Designing a minibinder for a thiamine-binding protein

The target is a thiamine-binding protein from the TACK group of archaea, and the sequence shown may be just one domain of it. Its site consists mainly of beta strands and neighbouring loops, mixing hydrophobic side chains with serines and a few charges.

Target sequence: MPVVVEISIVPIGVGSSLSKYVAEALEILRKYNIKYVLAPSCTIFEEINVHKALKIVAEIHEKVLEKALRVLTLIKIDERRNRSEWSLEYKVESAKRKLGEEK

Starting binder, 92 residues: SLEDVDTRGMSVDELLERGLRIARDNAGDPDEQVRRLARLVARALRQNPELAEPSPYSFAEHMFFRALGDQDDALELLAPFMREVTRLLYHH

Folding the sequences together gives this model.
């Protein structure tokens, strides 16, 4: 199950234009063939685990620092673990209920 | 005023230019900075629903830090700013 990451790039002490910083983030995501959604104030992407996701975020953050002396990078990570073990228990429990109902 | 404009169709960059001007014009008056920026942000969210993707708070946080993040007191202002945006969005 993938992790979902929302990243908002906040260069500090620069003008109002955000487009060049977003473009750098998108170049990195495209370089790694990462599926993403561009929202008005953030970019949302998926990665296979939190470690790989944070490596991508770090690369983006460092790239933006080439154009801005101070960057606040806002990160939200949303992950729900594969419930295969919980799902397996649920399927077994469901089968037990079905057997009870048939009796 | 900078926050009392029709924002429909404004880009994030255009809204941010207004936010930056609000911050500069009210330097030294953090209550007014918060009040005016929250009004701009809430109006922008109401008039441009797409700005709320994936959440209105994502846009609000972005605007706040872009406009006020360079100030030494920025972290003290974040909570009252977010409270005011929430009030304006859900009590209008």
């Amino acid at each position: 199950m993938p992790v979902v990451v929302e990243i908002s790039i906040v260069p500090i002490g620069v003008g109002s234009s955000l487009s060049k910083y977003v473009a750098e983030a998108l170049e990195i995501l495209r370089k790694y063939n990462i599926k993403y959604v561009l929202a008005p104030s953030c970019t949302i992407f998926e990665e296979i685990n939190v470690h790989k996701a944070l490596k991508i975020v770090a690369e983006i953050h460092e790239k933006v620092l080439e154009k801005a002396l101070r960057v606040l990078t806002l990160i939200k990570i949303d992950e729900r673990r594969n419930r295969s073990e919980w799902s397996l228990e649920y399927k077994v429990e469901s089968a037990k209920r079905k057997l009870g109902e048939e009796k | 005023s900078l926050e009392d404009v029709d924002t429909r169709g404004m880009s994030v960059d255009e809204l941010l230019e207004r936010g930056l001007r609000i911050a500069r014009d009210n330097a030294g008056d953090p209550d007014e900075q918060v009040r005016r920026l929250a009004r701009l942000v809430a109006r922008a969210l109401r008039q441009n629903p797409e700005l709320a993707e994936p959440s209105p708070y994502s846009f609000a946080e972005h605007m706040f830090f872009r406009a006020l993040g360079d100030q030494d007191d920025a972290l003290e202002l974040l909570a009252p700013f977010m409270r005011e945006v929430t009030r304006l969005l859900y009590h209008h």

All structures and binding effects here come from computation and should not be taken as experimental findings. Each variant is compared with the parent sequence, the best design so far, and replacements always refer to the binder.

What happens with F65L in helix 3 and D70E in the following loop?

Prediction: Computed binding goes down. In the parent sequence, Phe65 rests on target Leu72 and Leu74, while Asp70 forms a salt bridge with target Arg70. The variant has no reliable pose, so neither replacement can be singled out.

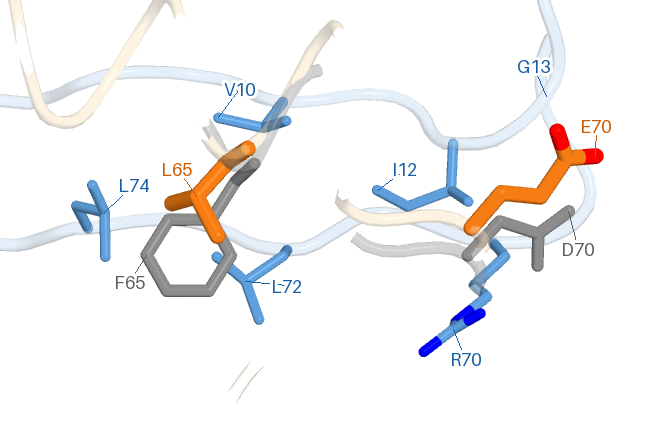
F65L and D70E near target Leu72, Leu74 and Arg70, with old side chains gray, new ones orange and target residues blue. Only one of the repeated predictions is pictured each time, with dashes for its possible hydrogen bonds; some don't hold up in repeat predictions, and the text doesn't count them.

How do S58I and F59Q, both in helix 3, fare?

Prediction: Predicted affinity is much lower, and the binder's placement is uncertain. Isoleucine cannot supply Ser58's hydrogen bonds to target Glu6 and Lys76, and glutamine removes the ring lying against target Ser41. Either could matter.

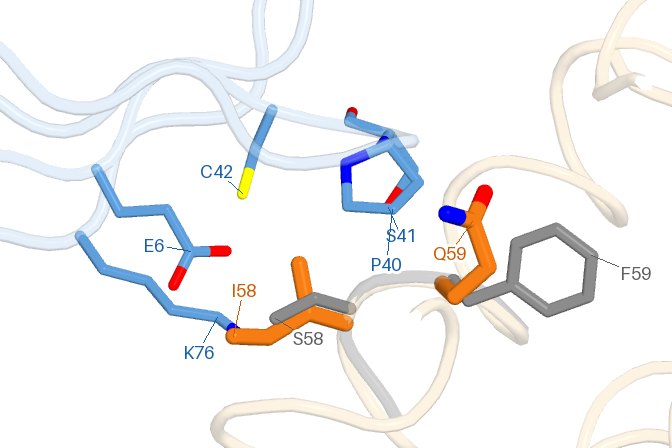
S58I and F59Q overlaid on the parent pose, near target Glu6, Ser41 and Lys76.

What about V12T in helix 1 with R66L in helix 3?

Prediction: Computed binding is about the same, and the parent sequence stays. Thr12 only grazes target Pro40, which valine packed against. Leu66 gives up arginine's hydrogen bonds to the backbone of target Gly15 and Ser16 but packs against Val10 and Leu18, perhaps compensating.

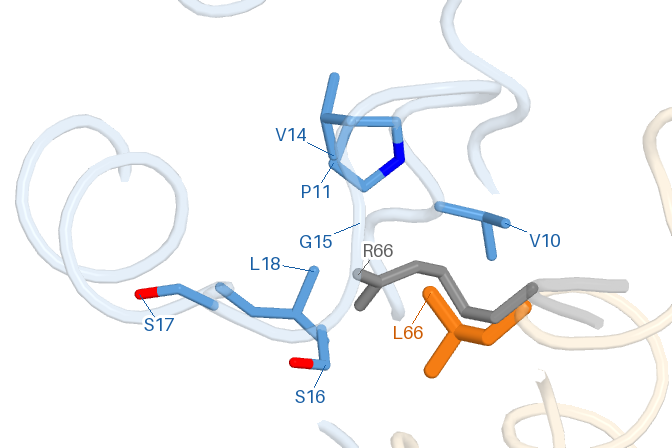
R66L beside target Val10, Gly15, Ser16 and Leu18.

What follows from F59L and F65Q in helix 3?

Prediction: The pair is predicted to weaken binding greatly. No dependable pose emerges, but two aromatic rings are gone, and polar glutamine is plausibly a poor partner for target Leu72 and Leu74.

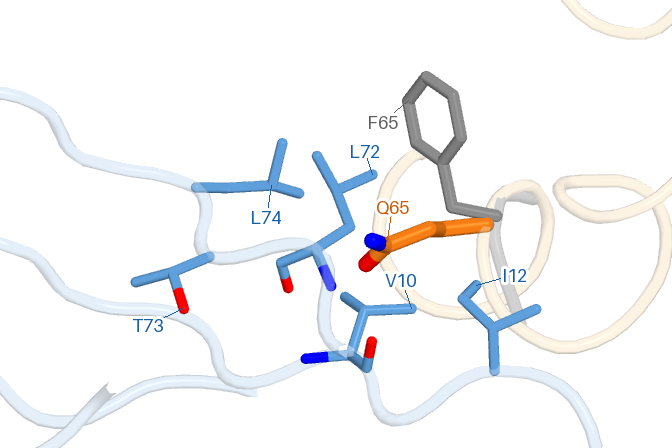
F65Q overlaid on the parent pose, near target Leu72 and Leu74.

How does the loop replacement P54V do with E61D in helix 3?

Prediction: This is expected to be a weaker binder, with no clear pose. Pro54 sits against target Cys42 and Ile44, and Glu61 pairs with target Lys76. Valine may loosen the loop, or the shorter aspartate may struggle to reach the lysine.

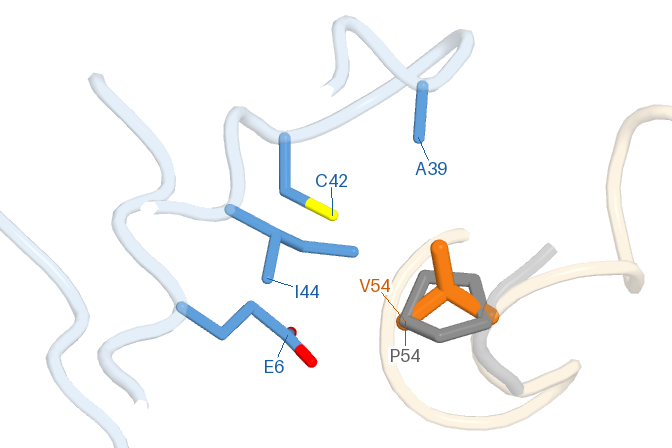
P54V overlaid on the parent pose, near target Cys42 and Ile44.

What do E17D in helix 1 and F65D do together?

Prediction: They are predicted to destabilize the complex severely, leaving its geometry unresolved. Shortening Glu17 could cost its hydrogen bond to target Ser16, while Asp65 would put a charge against the target's hydrophobic leucines.

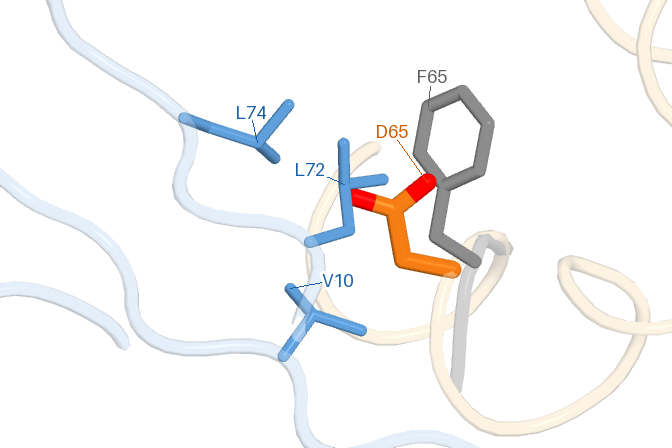
F65D overlaid on the parent pose, near target Val10, Leu72 and Leu74.

What comes of D13E and L16I, both in helix 1?

Prediction: Predicted affinity is higher, and this becomes the parent sequence. Asp13 hardly met the target, whereas Glu13 packs against target Ser17 and Leu18 and hydrogen-bonds to the Leu18 backbone and Ser19. Ile16 keeps leucine's contact with target Ser16. Glutamate's extra reach is a likely explanation, though it is not tested alone.

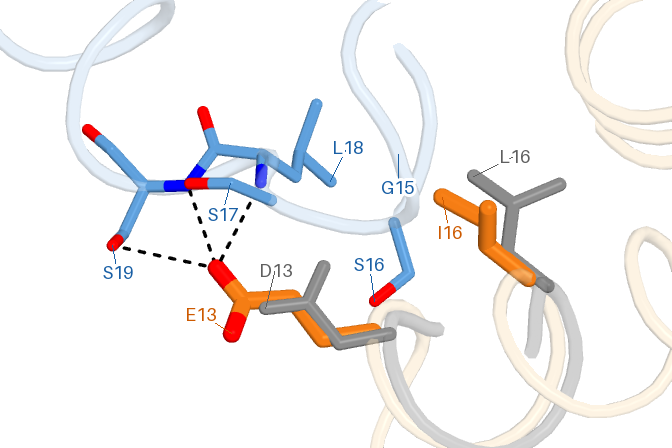
D13E and L16I beside target Ser16, Ser17, Leu18 and Ser19.

Where do E17V and D70N lead?

Prediction: Computed binding goes down. Val17 loses glutamate's hydrogen bond to target Ser16. Asn70 still touches target Ile12, but the salt bridge to Arg70 becomes a neutral hydrogen bond. Both changes may weaken polar attraction.

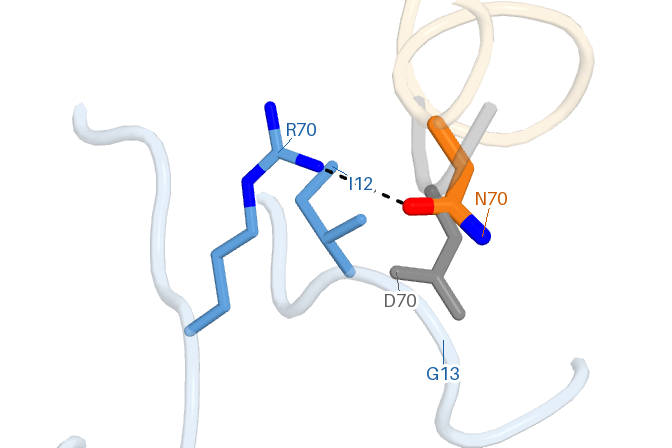
D70N beside target Ile12, Gly13 and Arg70.

What is the effect of L20Q in helix 1 and E53Y in a loop?

Prediction: They are predicted to strengthen binding, and both are carried forward. Leu20 only packed against target Gly15 and Ser16, while glutamine's amide hydrogen-bonds to the backbone of Val14 and Ser16. Tyr53 covers target Ala39 and Ile44, where glutamate made little contact. Each seems better matched to its surroundings, although binder Glu17 loses its hydrogen bond.

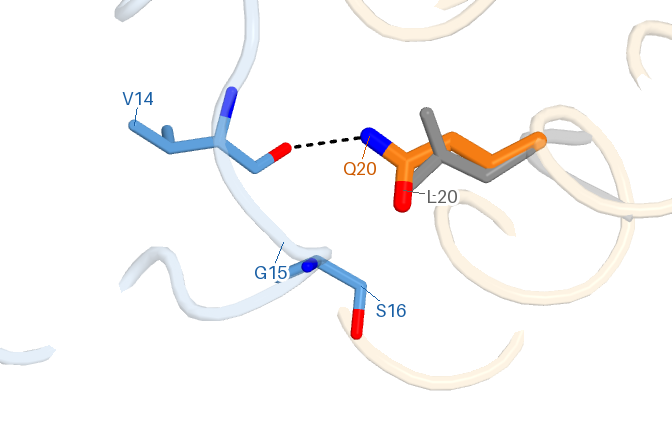
L20Q beside target Val14, Gly15 and Ser16.

How does helix 1 respond to E13D and Q20R?

Prediction: Predicted affinity is far lower. Asp13 still bonds to the target's Leu18 backbone but loses Ser19 and the packing on Leu18. Arg20 keeps the backbone bond to target Val14 and drops the one to Ser16. Both appear to loosen the hold on this loop.

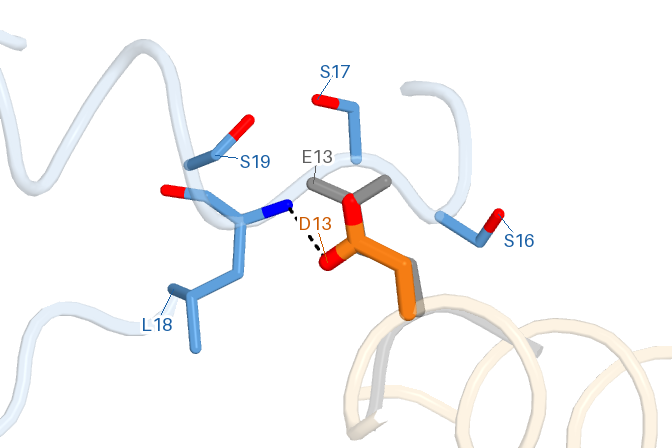
E13D beside target Ser17, Leu18 and Ser19.

What about the loop replacements L51F and G69L?

Prediction: The variant is expected to be a much weaker binder. Phe51 meets target Pro40 as leucine did. Leu69 packs against target Ile12, Arg70 and Leu72, but glycine's backbone hydrogen bond to Arg70 disappears. The loop may need a conformation that glycine adopts more easily.

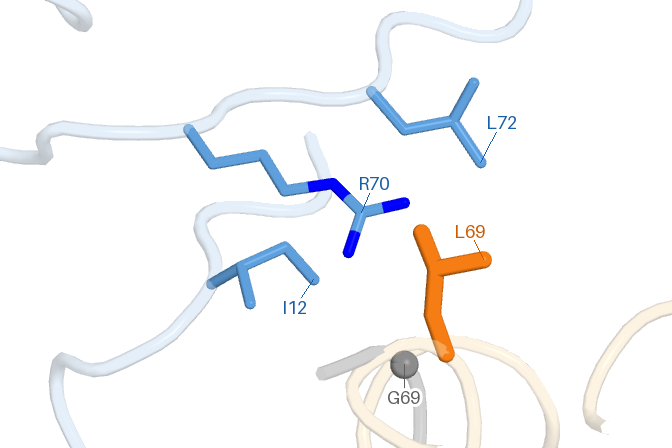
G69L beside target Ile12, Arg70 and Leu72.

How does Q20I combine with H62L in helix 3?

Prediction: The combination is predicted to weaken binding. Ile20 touches target Gly15 and Ser16 without glutamine's backbone bonds. Leu62 stays against target Ser41 but loses histidine's bond to Ser8, apparently with no new packing in return.

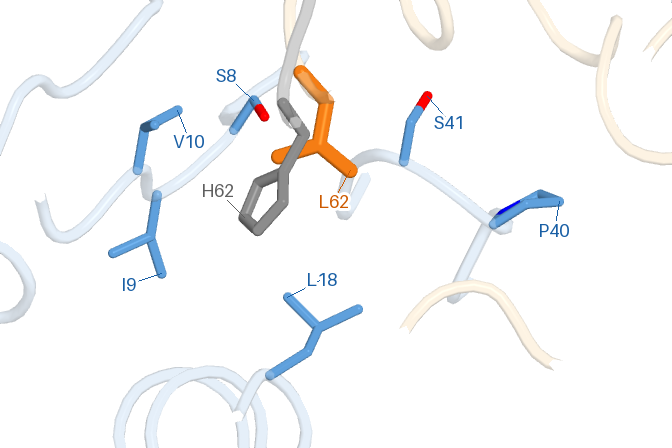
H62L beside target Ser8, Val10 and Ser41.

What happens with H62F and, in helix 4, L75Y?

Prediction: These are predicted to stabilize the complex, giving a new parent sequence. Phe62 gives up the bond to target Ser8, but its broad hydrophobic ring reaches Val10 and Leu18 as well as Ser41. Tyr75 just brushes target Leu72, where leucine had no lasting contact. The ring's packing may outweigh the lost hydrogen bonds, which include binder Glu13's to target Ser19.

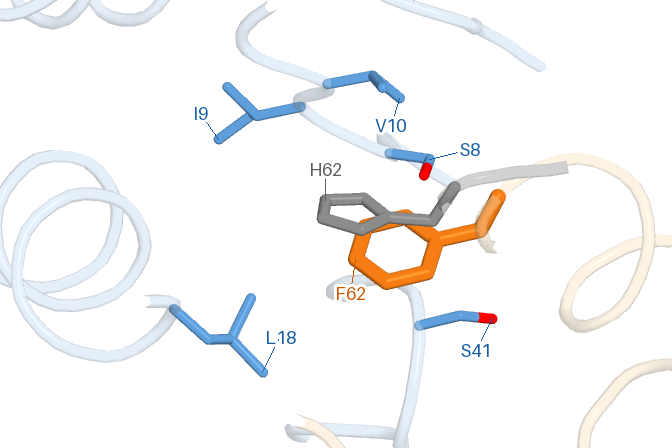
H62F beside target Ser8, Val10, Leu18 and Ser41.

What do S58T and D70E bring?

Prediction: Predicted affinity is essentially unchanged, and neither is kept. Thr58 trades serine's bond to target Glu6 for packing against Cys42. Glu70 retains target Gly13 but loses Ile12 and the Arg70 salt bridge, so these contacts seem dispensable here.

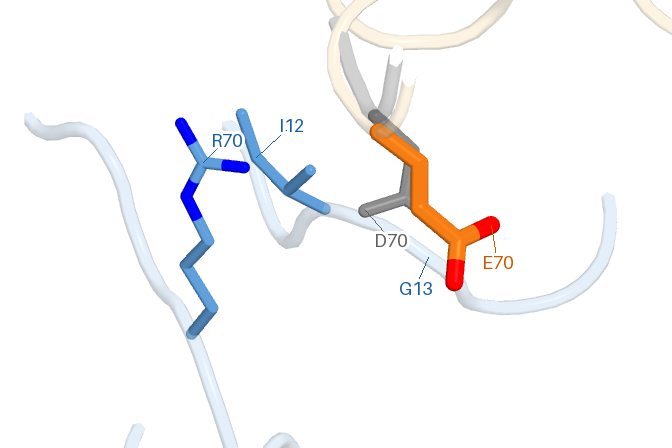
D70E near target Ile12, Gly13 and Arg70.

And D70E with T86S in helix 4?

Prediction: Computed binding holds level, so the parent sequence remains. Neither residue at position 86 steadily touches the target, and Glu70 again loses the salt bridge. This tolerance hints that F65L caused the earlier decline with D70E, although the parent differed.

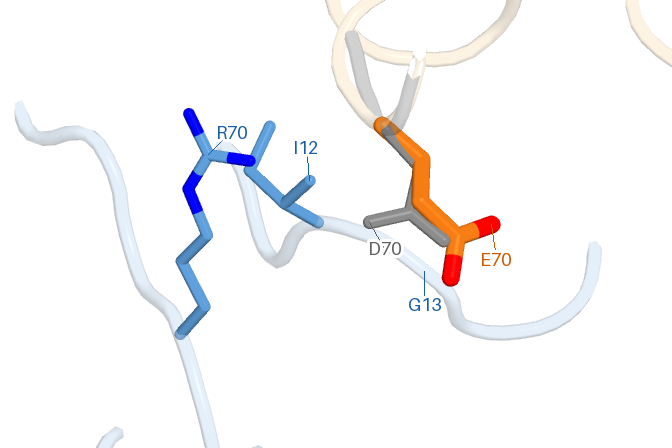
D70E beside target Ile12, Gly13 and Arg70.

What results from Y53S and F62H?

Prediction: Predicted affinity is lower. Small Ser53 gives up tyrosine's packing on target Ala39, Ile44 and Val92. His62 regains the bond to target Ser8 but leaves Leu18. Hydrogen bonds return elsewhere too, yet seemingly cannot repay the lost hydrophobic contact.

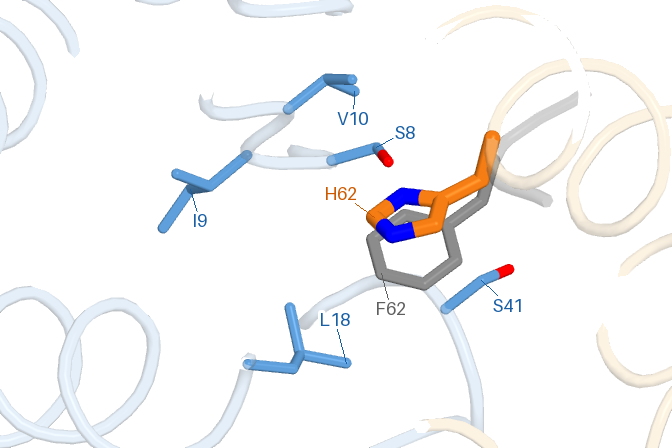
F62H beside target Ser8, Val10, Leu18 and Ser41.

How do the loop replacement P49Q and F62N fare?

Prediction: Computed binding goes down sharply. Position 49 makes no steady target contact either way, though proline may shape its loop. Asn62 hydrogen-bonds to target Ser8 and the Ser41 backbone but abandons Val10 and Leu18, again suggesting that packing matters more here.

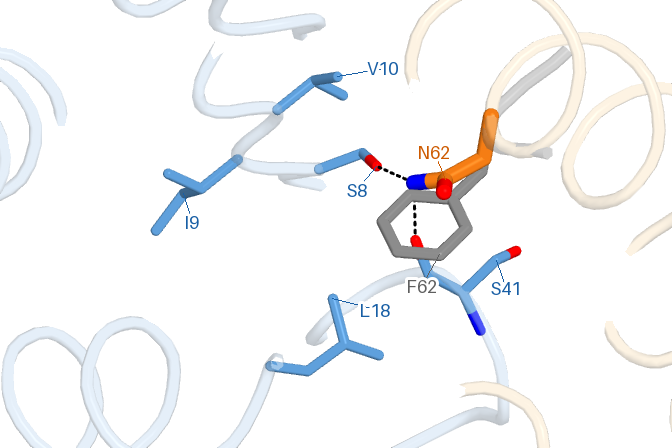
F62N beside target Ser8, Val10, Leu18 and Ser41.

What do P54H and F65M do?

Prediction: This is expected to be a far weaker binder, and no trustworthy pose is found. The variant removes the proline against target Cys42 and Ile44 and the ring against Leu72. Losing either rigid shape could be responsible.

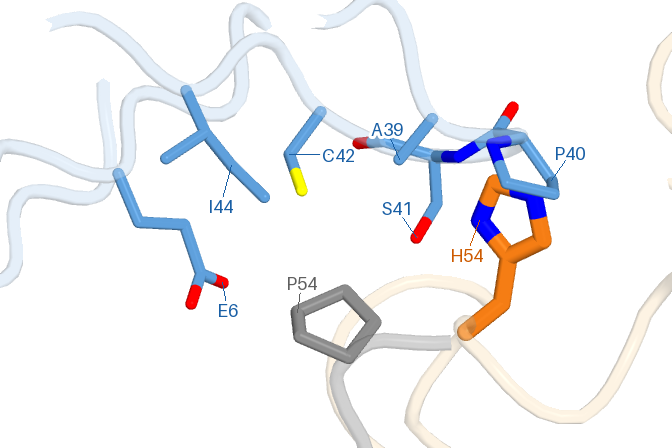
P54H overlaid on the parent pose, near target Cys42 and Ile44.

The best design overall carries D13E, L16I, L20Q, E53Y, H62F and L75Y. Its predicted affinity is far higher than the starting binder's, and its interface is modelled with confidence.

Final binder: SLEDVDTRGMSVEELIERGQRIARDNAGDPDEQVRRLARLVARALRQNPELAYPSPYSFAEFMFFRALGDQDDAYELLAPFMREVTRLLYHH

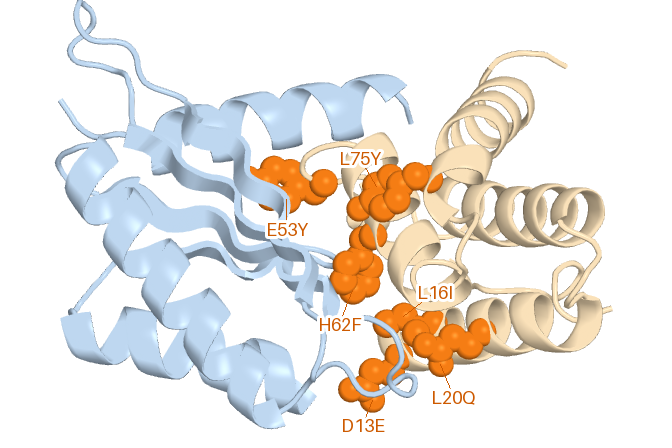
The final complex, with the target pale blue, the binder pale orange and side chains that differ from the start as orange spheres.

Because replacements come in pairs, lessons about single positions are inferences. Against the target's hydrophobic residues, the predictions favor rings: binder Phe62 over Val10 and Leu18, Phe65 on Leu72, Tyr53 across Ala39, Ile44 and Val92, and Pro54 against Cys42 and Ile44. Along the target's Val14 to Ser19 stretch, they favor polar side chains that reach the backbone, namely binder Glu13 and Gln20.

The predictions also favor keeping binder Phe59 and Gly69, with a small hydroxyl side chain at 58. Binder position 70 accepts either acidic residue, and 66 tolerates leucine alongside V12T. They argue against shortening 13, putting small polar residues at 53 or 62, adding bulk at 69, or replacing Pro54 or Phe65.